# A nanobody against a bacterial DUF6794 domain-containing protein

Target sequence: MVDWNYPRTVDQAVERLISDLSLKDRVYVANLAREDLYLIHISLRSHIGQELGLWSGNKDLIESCRVMSGSPELRADQCPAVILEALWKKLRETHTLREVENKGFRQCGQ

Starting nanobody (both chains are numbered sequentially): QVQLQESGGGLVQPGGSLRLSCAASGLTSIFSAVGWFRQAPGKEREFVAMILVKFGTTDYADSVKGRFTISRDNGKNTVYLQMDSLKPEDTAVYYCAALEYFTRPYGSPSSYDSWGQGTQVTVSS

Here is the predicted structure of the unmutated complex.
């Protein structure tokens, strides 16, 4: 994987991660309570750091994490948590909208 | 469908070792977990160890830390429980169990979707 292929923003990183998840994986993540986000962090931290170039000096992505978190001193090893929280928030929006569209014949709330 | 088959149980002297295997098929989620539980006569199933199958993260009951090691083979559907320094109180039927999606409380039998039939481990002089 070459450096210029890495996502440069948290939003791009989240889109890359979503594209790698099955629908069932997306539902699982979307349904986690905030206090359970550590489950995906302990599962995915090293993988995300490697795949997104965080351990290889992806300065643009690290800076995007700093801006999003409001923490200008954020280190690369802290970025996976920022990215995973953004992933979780995005999937909660997307999962809810997809459920309504895909389940229109039942019209279930939620 | 998820299917689980334990093997490797038997009779062993105190201080001995056994290695249990759990052949697991049908787990497709990157968030899947396999746990080992045990049940002594007249007692409830108790948590022993668990592993996140894809990424290898583990946890153990306090009573087995430092003596038991859970592991998996690379790219295969087999999970192992290496049991060293066995004691008579480790005598139980050992069950492997699977979660397609890792969740809490992973120490509770009720959290697991699928179960093997169990393998007897007896630690006796």
């Amino acid at each position: 994987m070459v450096d210029w292929n890495y996502p440069r923003t948290v939003d791009q990183a989240v889109e890359r991660l979503i594209s790698d998840l099955s629908l069932k994986d997306r539902v699982y993540v979307a349904n986690l309570a905030r206090e359970d986000l550590y489950l995906i962090h302990i599962s995915l931290r090293s993988h995300i750091g490697q795949e997104l170039g965080l351990w290889s000096g992806n300065k643009d992505l690290i800076e995007s994490c700093r801006v999003m978190s409001g923490s200008p001193e954020l280190r690369a090893d802290q970025c996976p948590a920022v990215i995973l929280e953004a992933l979780w928030k995005k999937l909660r929006e997307t999962h809810t909208l997809r459920e309504v569209e895909n389940k229109g014949f039942r019209q279930c709330g939620q | 469908q998820v299917q689980l088959q334990e093997s490797g149980g038997g009779l062993v002297q105190p201080g001995g070792s056994l290695r249990l295997s759990c052949a697991a098929s049908g787990l497709t989620s990157i968030f899947s977990a396999v746990g080992w539980f045990r049940q002594a006569p007249g007692k409830e199933r108790e948590f022993v160890a668990m592993i996140l199958v894809k990424f290898g993260t583990t946890d153990y009951a306090d009573s087995v830390k430092g003596r038991f090691t859970i592991s998996r083979d690379n790219g295969k559907n087999t999970v192992y429980l290496q049991m060293d320094s066995l004691k008579p109180e480790d005598t139980a039927v050992y069950y492997c169990a699977a979660l397609e999606y890792f969740t809490r409380p992973y120490g509770s039998p009720s959290s697991y979707d699928s179960w093997g039939q169990g393998t007897q481990v007896t630690v006796s002089s």

All structures and binding effects here are computed predictions, not measurements, and may be mistaken.

## The middle of CDR3

Round 1 tried T103->S, and the variant's engagement with the target likely remained steady. Binder T103 had no stable contact, and serine only grazed target L39, so the lost methyl group probably had little work to do. Although binder T57 gained a hydrogen bond to the backbone of target I42, the starting design remained the incumbent.

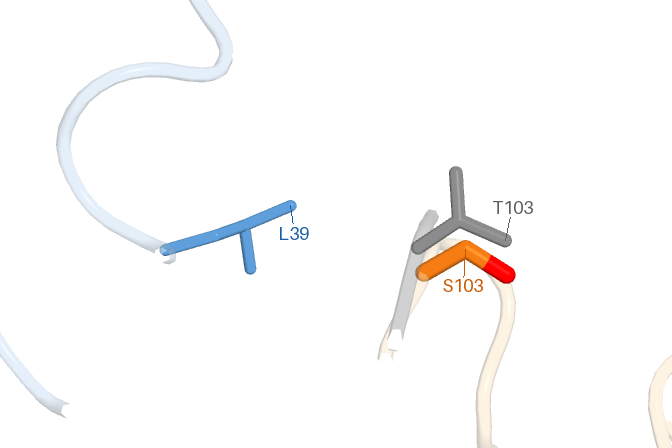
T103->S near target L39, with the old side chain gray, the new one orange and the target blue. Each close-up shows one of several predicted models, with close polar atoms joined by dashes; a bond that most other predictions lack is treated as absent in the text.

## CDR1 and the patch around target V29

In round 2, F31->L gave a predicted interface far worse than the incumbent's. Binder F31 had nestled against target D25, Y28, V29, I40 and L44, a largely hydrophobic patch. With leucine, the binder could not be placed reliably. Leucine is also nonpolar, which suggests that the ring's size and flat shape mattered.

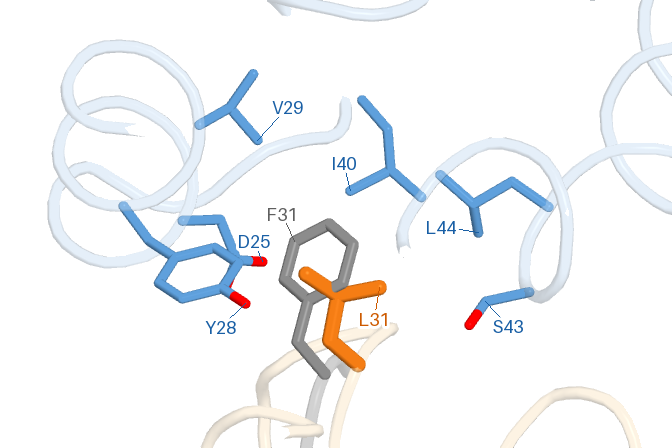
F31->L with target Y28, V29, I40 and L44.

Round 3 made two changes, F31->Y and R104->V, and the predicted outcome for binding was a steep decline. No convincing complex emerged. Tyrosine brought a polar hydroxyl to the hydrophobic patch, while valine removed binder R104's salt bridge with target D36 and shortened the side chain that had lain against target L39. Either could have been responsible.

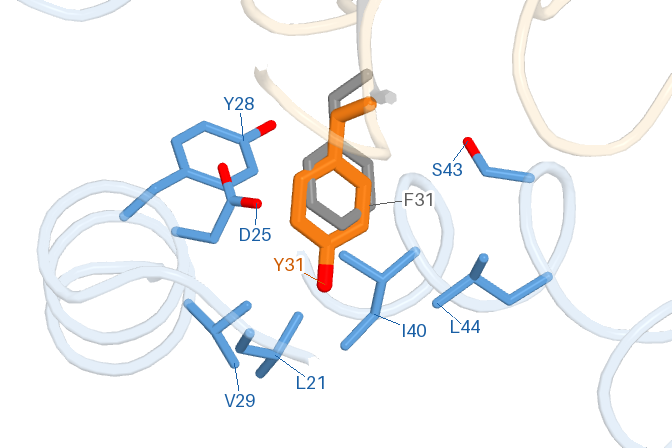
F31->Y with target D25, Y28, V29 and L44.

What F31->M with Y101->E did in round 4 was greatly reduce predicted binding, leaving the binder's placement uncertain. Methionine replaced a rigid ring with a flexible chain. Binder Y101 had rested on target K24, D25 and Y28 and hydrogen-bonded to D25, including its backbone. Glutamate gave up that ring too and may have been repelled by D25.

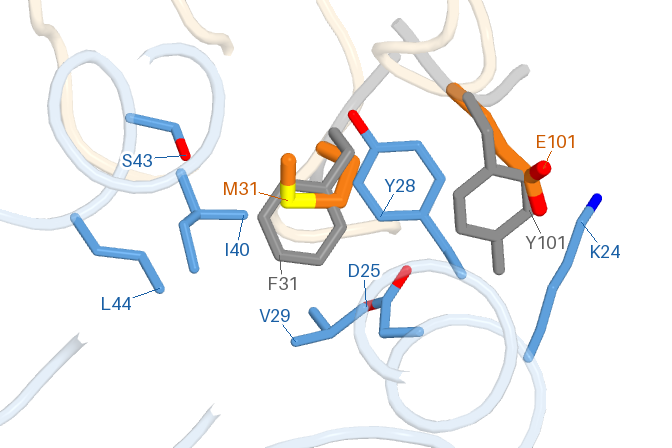
F31->M and Y101->E with target K24, D25, Y28 and V29.

Our model suggested that round 5's F31->W and F102->R severely hindered recognition of the target. There was no dependable structure to inspect. Tryptophan may have been too bulky for the patch, while arginine put a charge where binder F102 had leaned on target L39 and made a backbone hydrogen bond to target Y28.

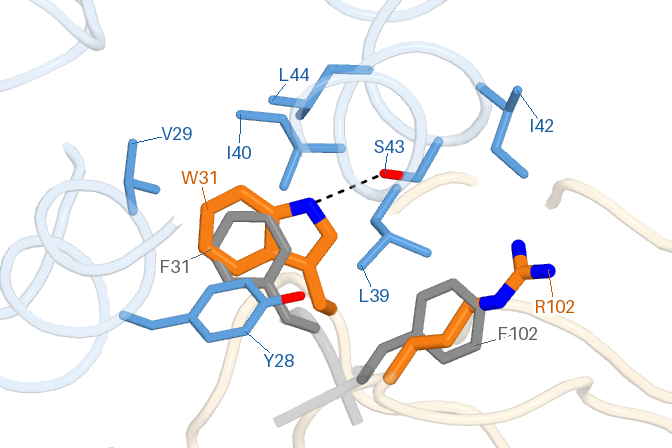
F31->W and F102->R with target Y28, V29, L39 and I40.

With I30->M and F31->L in round 6, engagement likely faded sharply, and the binding orientation was again unresolved. Binder I30 had only brushed target L21 and D25. Since F31->L alone had already done similar damage, this showed only that methionine next door did not rescue it.

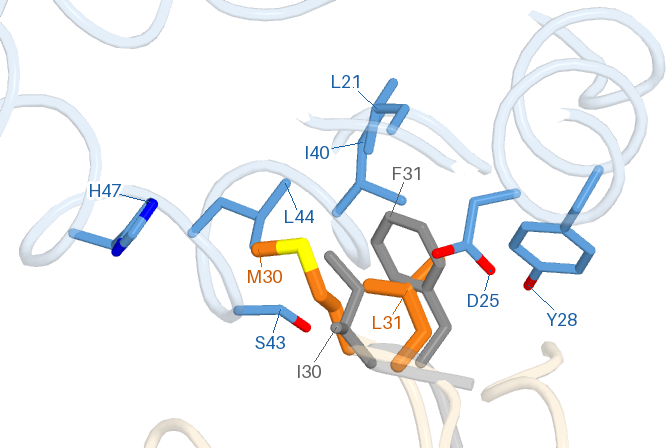
I30->M and F31->L with target L21, D25, Y28 and L44.

## CDR3 at target K24, and CDR2 at target I42

In round 7, Y101->F gave a predicted interface better than the incumbent's and was carried forward. Phenylalanine kept the packing against target K24 and Y28 but lost tyrosine's contacts with D25, hydrogen bonds included. Meanwhile, the backbone of binder I30 gained a hydrogen bond to D25, and binder E100 formed a salt bridge with K24. Removing the hydroxyl may have let these neighbors settle into better pairings. A hydrogen bond is not automatically worth keeping when its partner has alternatives.

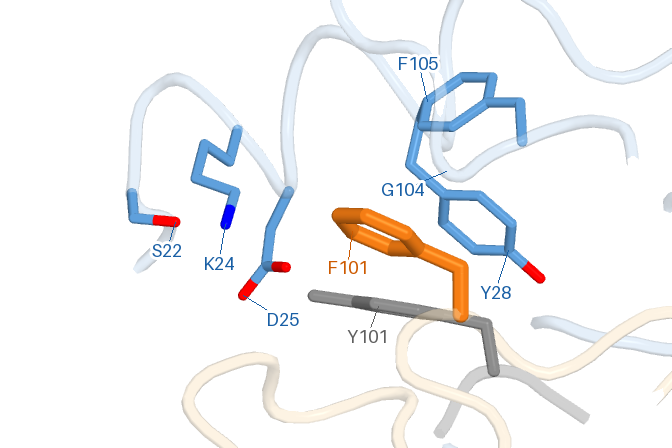
Y101->F with target K24, D25 and Y28.

Round 8 changed T57->S and P105->G, and the predicted outcome was an improvement, making this the new incumbent. In CDR2, binder T57 had hydrogen-bonded to the backbone of target I42, whereas serine made only slight contact. Neither residue at binder position 105 touched the target steadily. The contacts do not explain the gain; glycine might have relaxed CDR3, but neither mutation was tested alone.

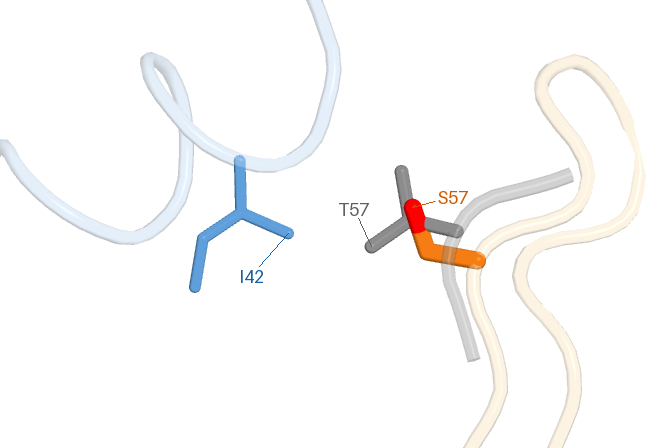
T57->S beside target I42.

## The loops flanking binder F31

What T28->V with I30->N did in round 9 was cut predicted binding drastically, with no trustworthy placement. Valine resembles threonine in shape but lacks the hydroxyl, so it could not keep binder T28's hydrogen bond to target K24. Asparagine put a polar group where binder I30 now packed against target L21. Both losses were plausible causes.

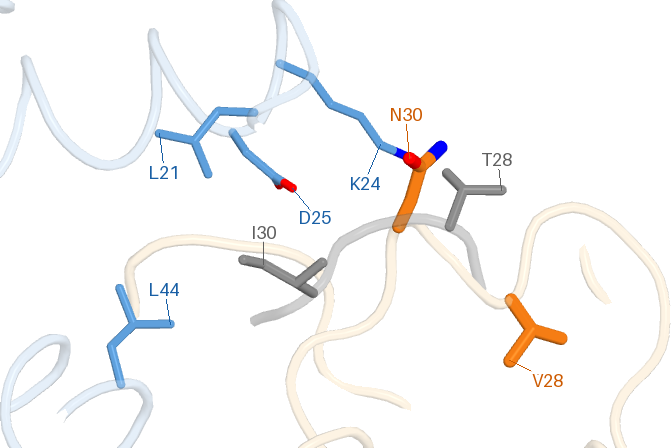
T28->V and I30->N, laid onto the earlier design's pose, with target L21, K24 and D25.

Our model suggested that round 10's I30->T and L52->F strongly hindered recognition. Threonine kept the contact with target L21 and the backbone hydrogen bond to D25, and even added another bond to D25. In CDR2, L52 had lain against target I42 and S43, but phenylalanine met only S43, and binder F31 lost its own contact with S43. The larger ring may have disturbed the fit, though burying a more polar residue at position 30 could also have been costly.

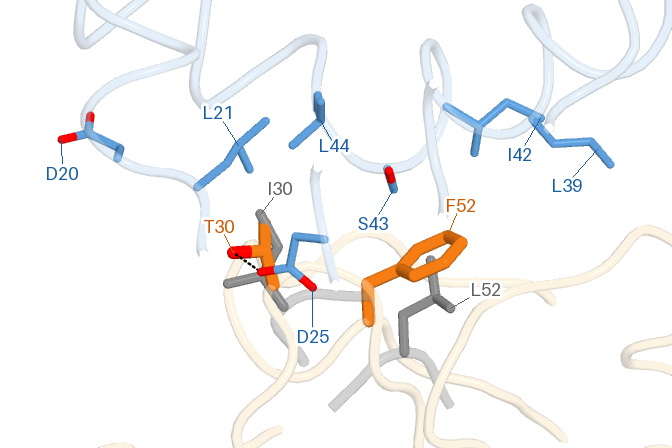
I30->T and L52->F with target L21, D25, I42 and S43.

## The charged edges of the site

With S29->R and R104->S in round 11, engagement likely fell a long way, and no credible complex formed. Binder S29 had hydrogen-bonded to target D25; arginine offered an attractive charge but perhaps too much bulk. Binder R104 had by now paired its salt bridge to target D36 with a hydrogen bond to the E35 backbone and packing on Y38. Serine has neither the charge nor the reach for that role.

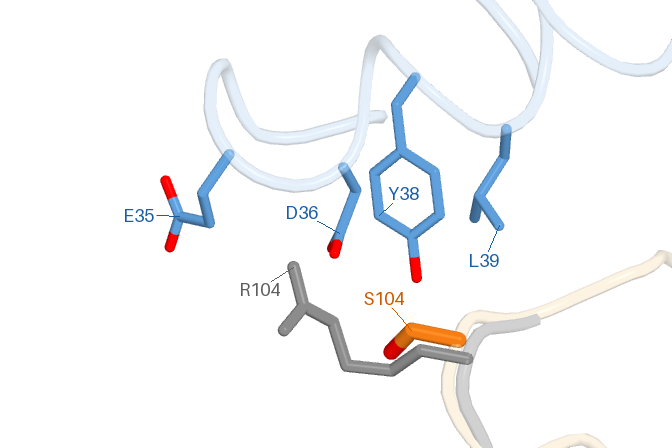
R104->S with target E35, D36 and Y38.

In round 12, E100->D with F101->G gave a predicted interface far worse than the incumbent's. The shorter aspartate still formed the salt bridge with target K24. Glycine, however, lost the ring's packing on K24 and scarcely reached target Y28. That missing surface was the more visible problem, although the pair did not isolate it.

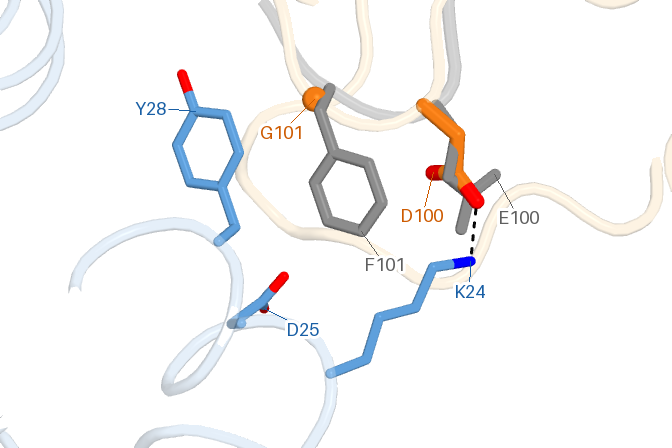
E100->D and F101->G with target K24, D25 and Y28.

Round 13 changed F101->M, and the predicted outcome was essentially no change, so the incumbent stayed. Methionine covered target K24 and Y28 as phenylalanine had, while binder F55 lost contact with target S43. Position 101 apparently needed nonpolar bulk more than an aromatic ring.

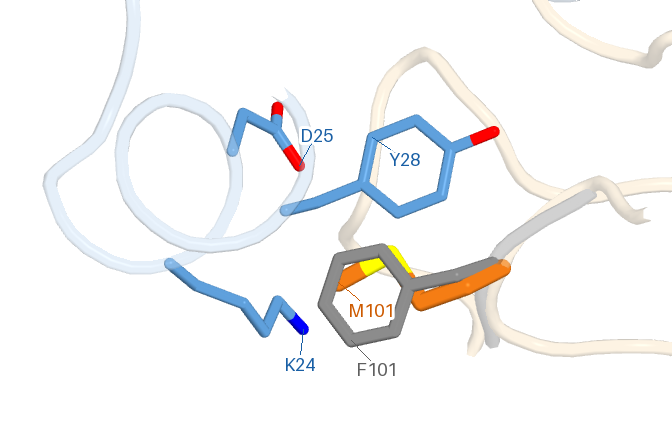
F101->M with target K24, D25 and Y28.

What S29->N did in round 14 was greatly reduce predicted binding. Serine's hydrogen bond to target D25 gave way to glancing contact with K24 and D25. The loss spread along CDR1: binder T28 lost its bond to K24, and binder I30 lost both its packing on L21 and its backbone bond to D25. Serine's small size probably let the loop sit close to the target, which would also fit the earlier arginine result.

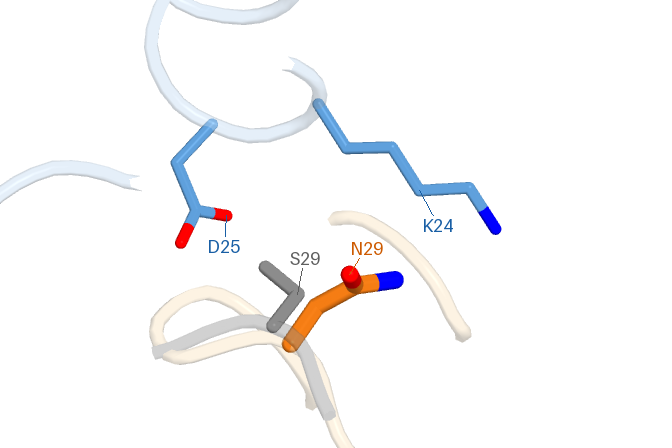
S29->N with target K24 and D25.

## The nonpolar face at target Y28 and L39

Our model suggested that round 15's F101->G and G105->D hindered recognition. Glycine again surrendered the packing on target K24 and Y28, while binder position 105 still made no stable contact. Both variants with G101 thus fell behind. This one fell less than round 12's, so the accompanying mutations probably mattered too.

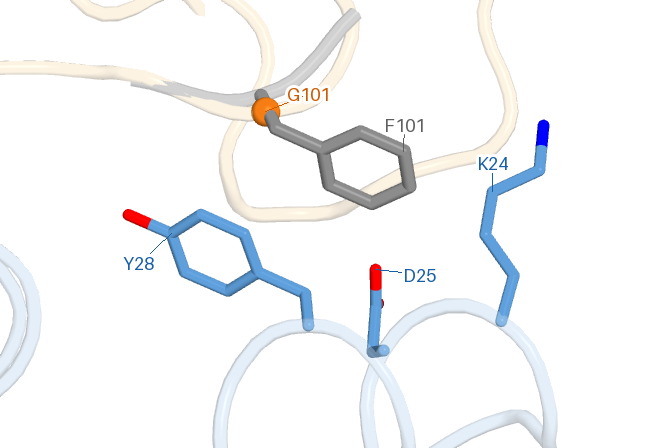
F101->G with target K24, D25 and Y28.

With A33->V and F102->I in round 16, engagement likely intensified, and the variant became the incumbent. Isoleucine retained the backbone hydrogen bond to target Y28 and the packing on L39, but dropped the contact F102 had acquired with I42. Binder F55 also lost contact with target S43. Neither residue at binder position 33 touched the target consistently. The contacts leave the gain unexplained; valine may have supported the loops from within, or isoleucine may have fitted L39 better.

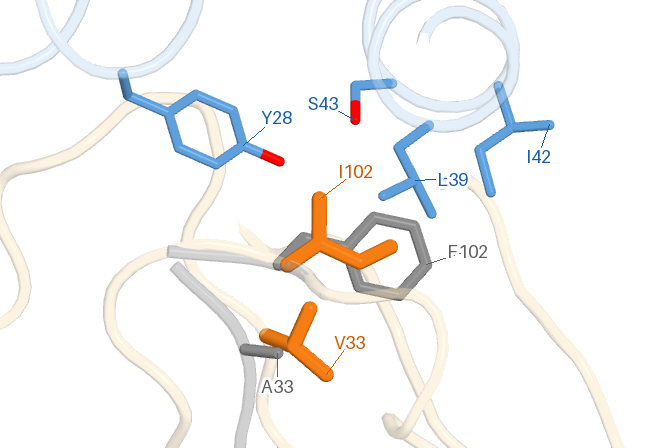
A33->V and F102->I with target Y28, L39 and I42.

In round 17, F31->V with F101->L gave a predicted interface worse than the incumbent's. Leucine preserved the packing on target K24 and Y28. Valine kept only Y28 from F31's broad footprint, losing target D25, V29, I40, S43 and L44. Binder I30 picked up packing on D25 and L44, perhaps partly compensating. Unlike the earlier F31 variants, this one could still be placed, though in a binder that had since changed elsewhere.

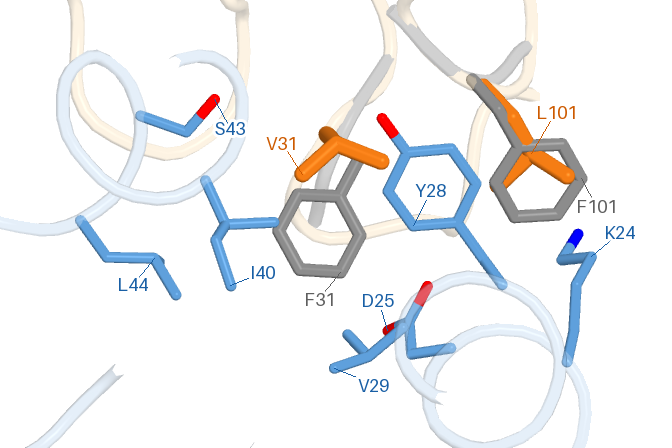
F31->V and F101->L with target K24, Y28, V29 and L44.

## The whole interface

The best design came from round 16 and carried A33->V, T57->S, Y101->F, F102->I and P105->G. Its interface was modelled with confidence, and it was predicted to bind far better than the starting nanobody.

Final sequence: QVQLQESGGGLVQPGGSLRLSCAASGLTSIFSVVGWFRQAPGKEREFVAMILVKFGSTDYADSVKGRFTISRDNGKNTVYLQMDSLKPEDTAVYYCAALEFITRGYGSPSSYDSWGQGTQVTVSS

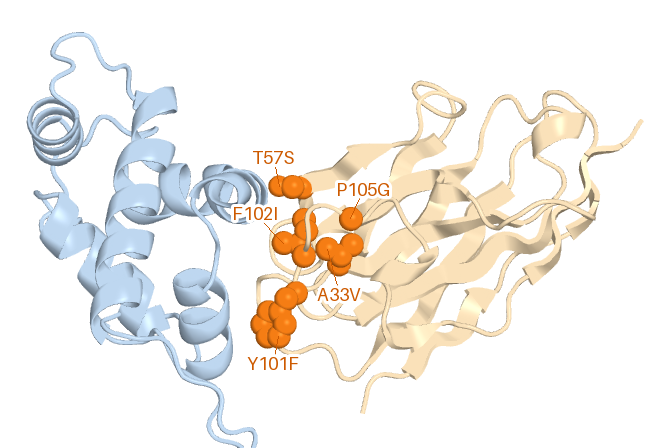
The final complex, with the target pale blue, the binder pale orange and the side chains that differ from the start as orange spheres.

The predictions favor phenylalanine at binder position 31, spread over the patch around target Y28, V29, I40 and L44. Every variant replacing it fared worse, although only leucine was tested alone. Beside it, they favor a small S29 bonded to target D25, with T28 reaching target K24 and a nonpolar I30 against target L21.

In CDR3, they favor a sizable nonpolar residue at 101, phenylalanine or methionine, against target K24 and Y28, and a hydrophobic residue at 102 against target L39. Complementary charges flank these, with E100 at target K24 and R104 at target D36, though neither was changed alone. In the final model's CDR2, L52 covered target I42 and S43, F55 covered target L44 and H47, and S57 hydrogen-bonded to the I42 backbone.

On this evidence, the things to avoid are replacing F31, enlarging S29 and cutting position 101 down to glycine. More tentatively, the predictions also disfavor a charge at 101 or 102, a bulkier residue at 52 and the loss of R104.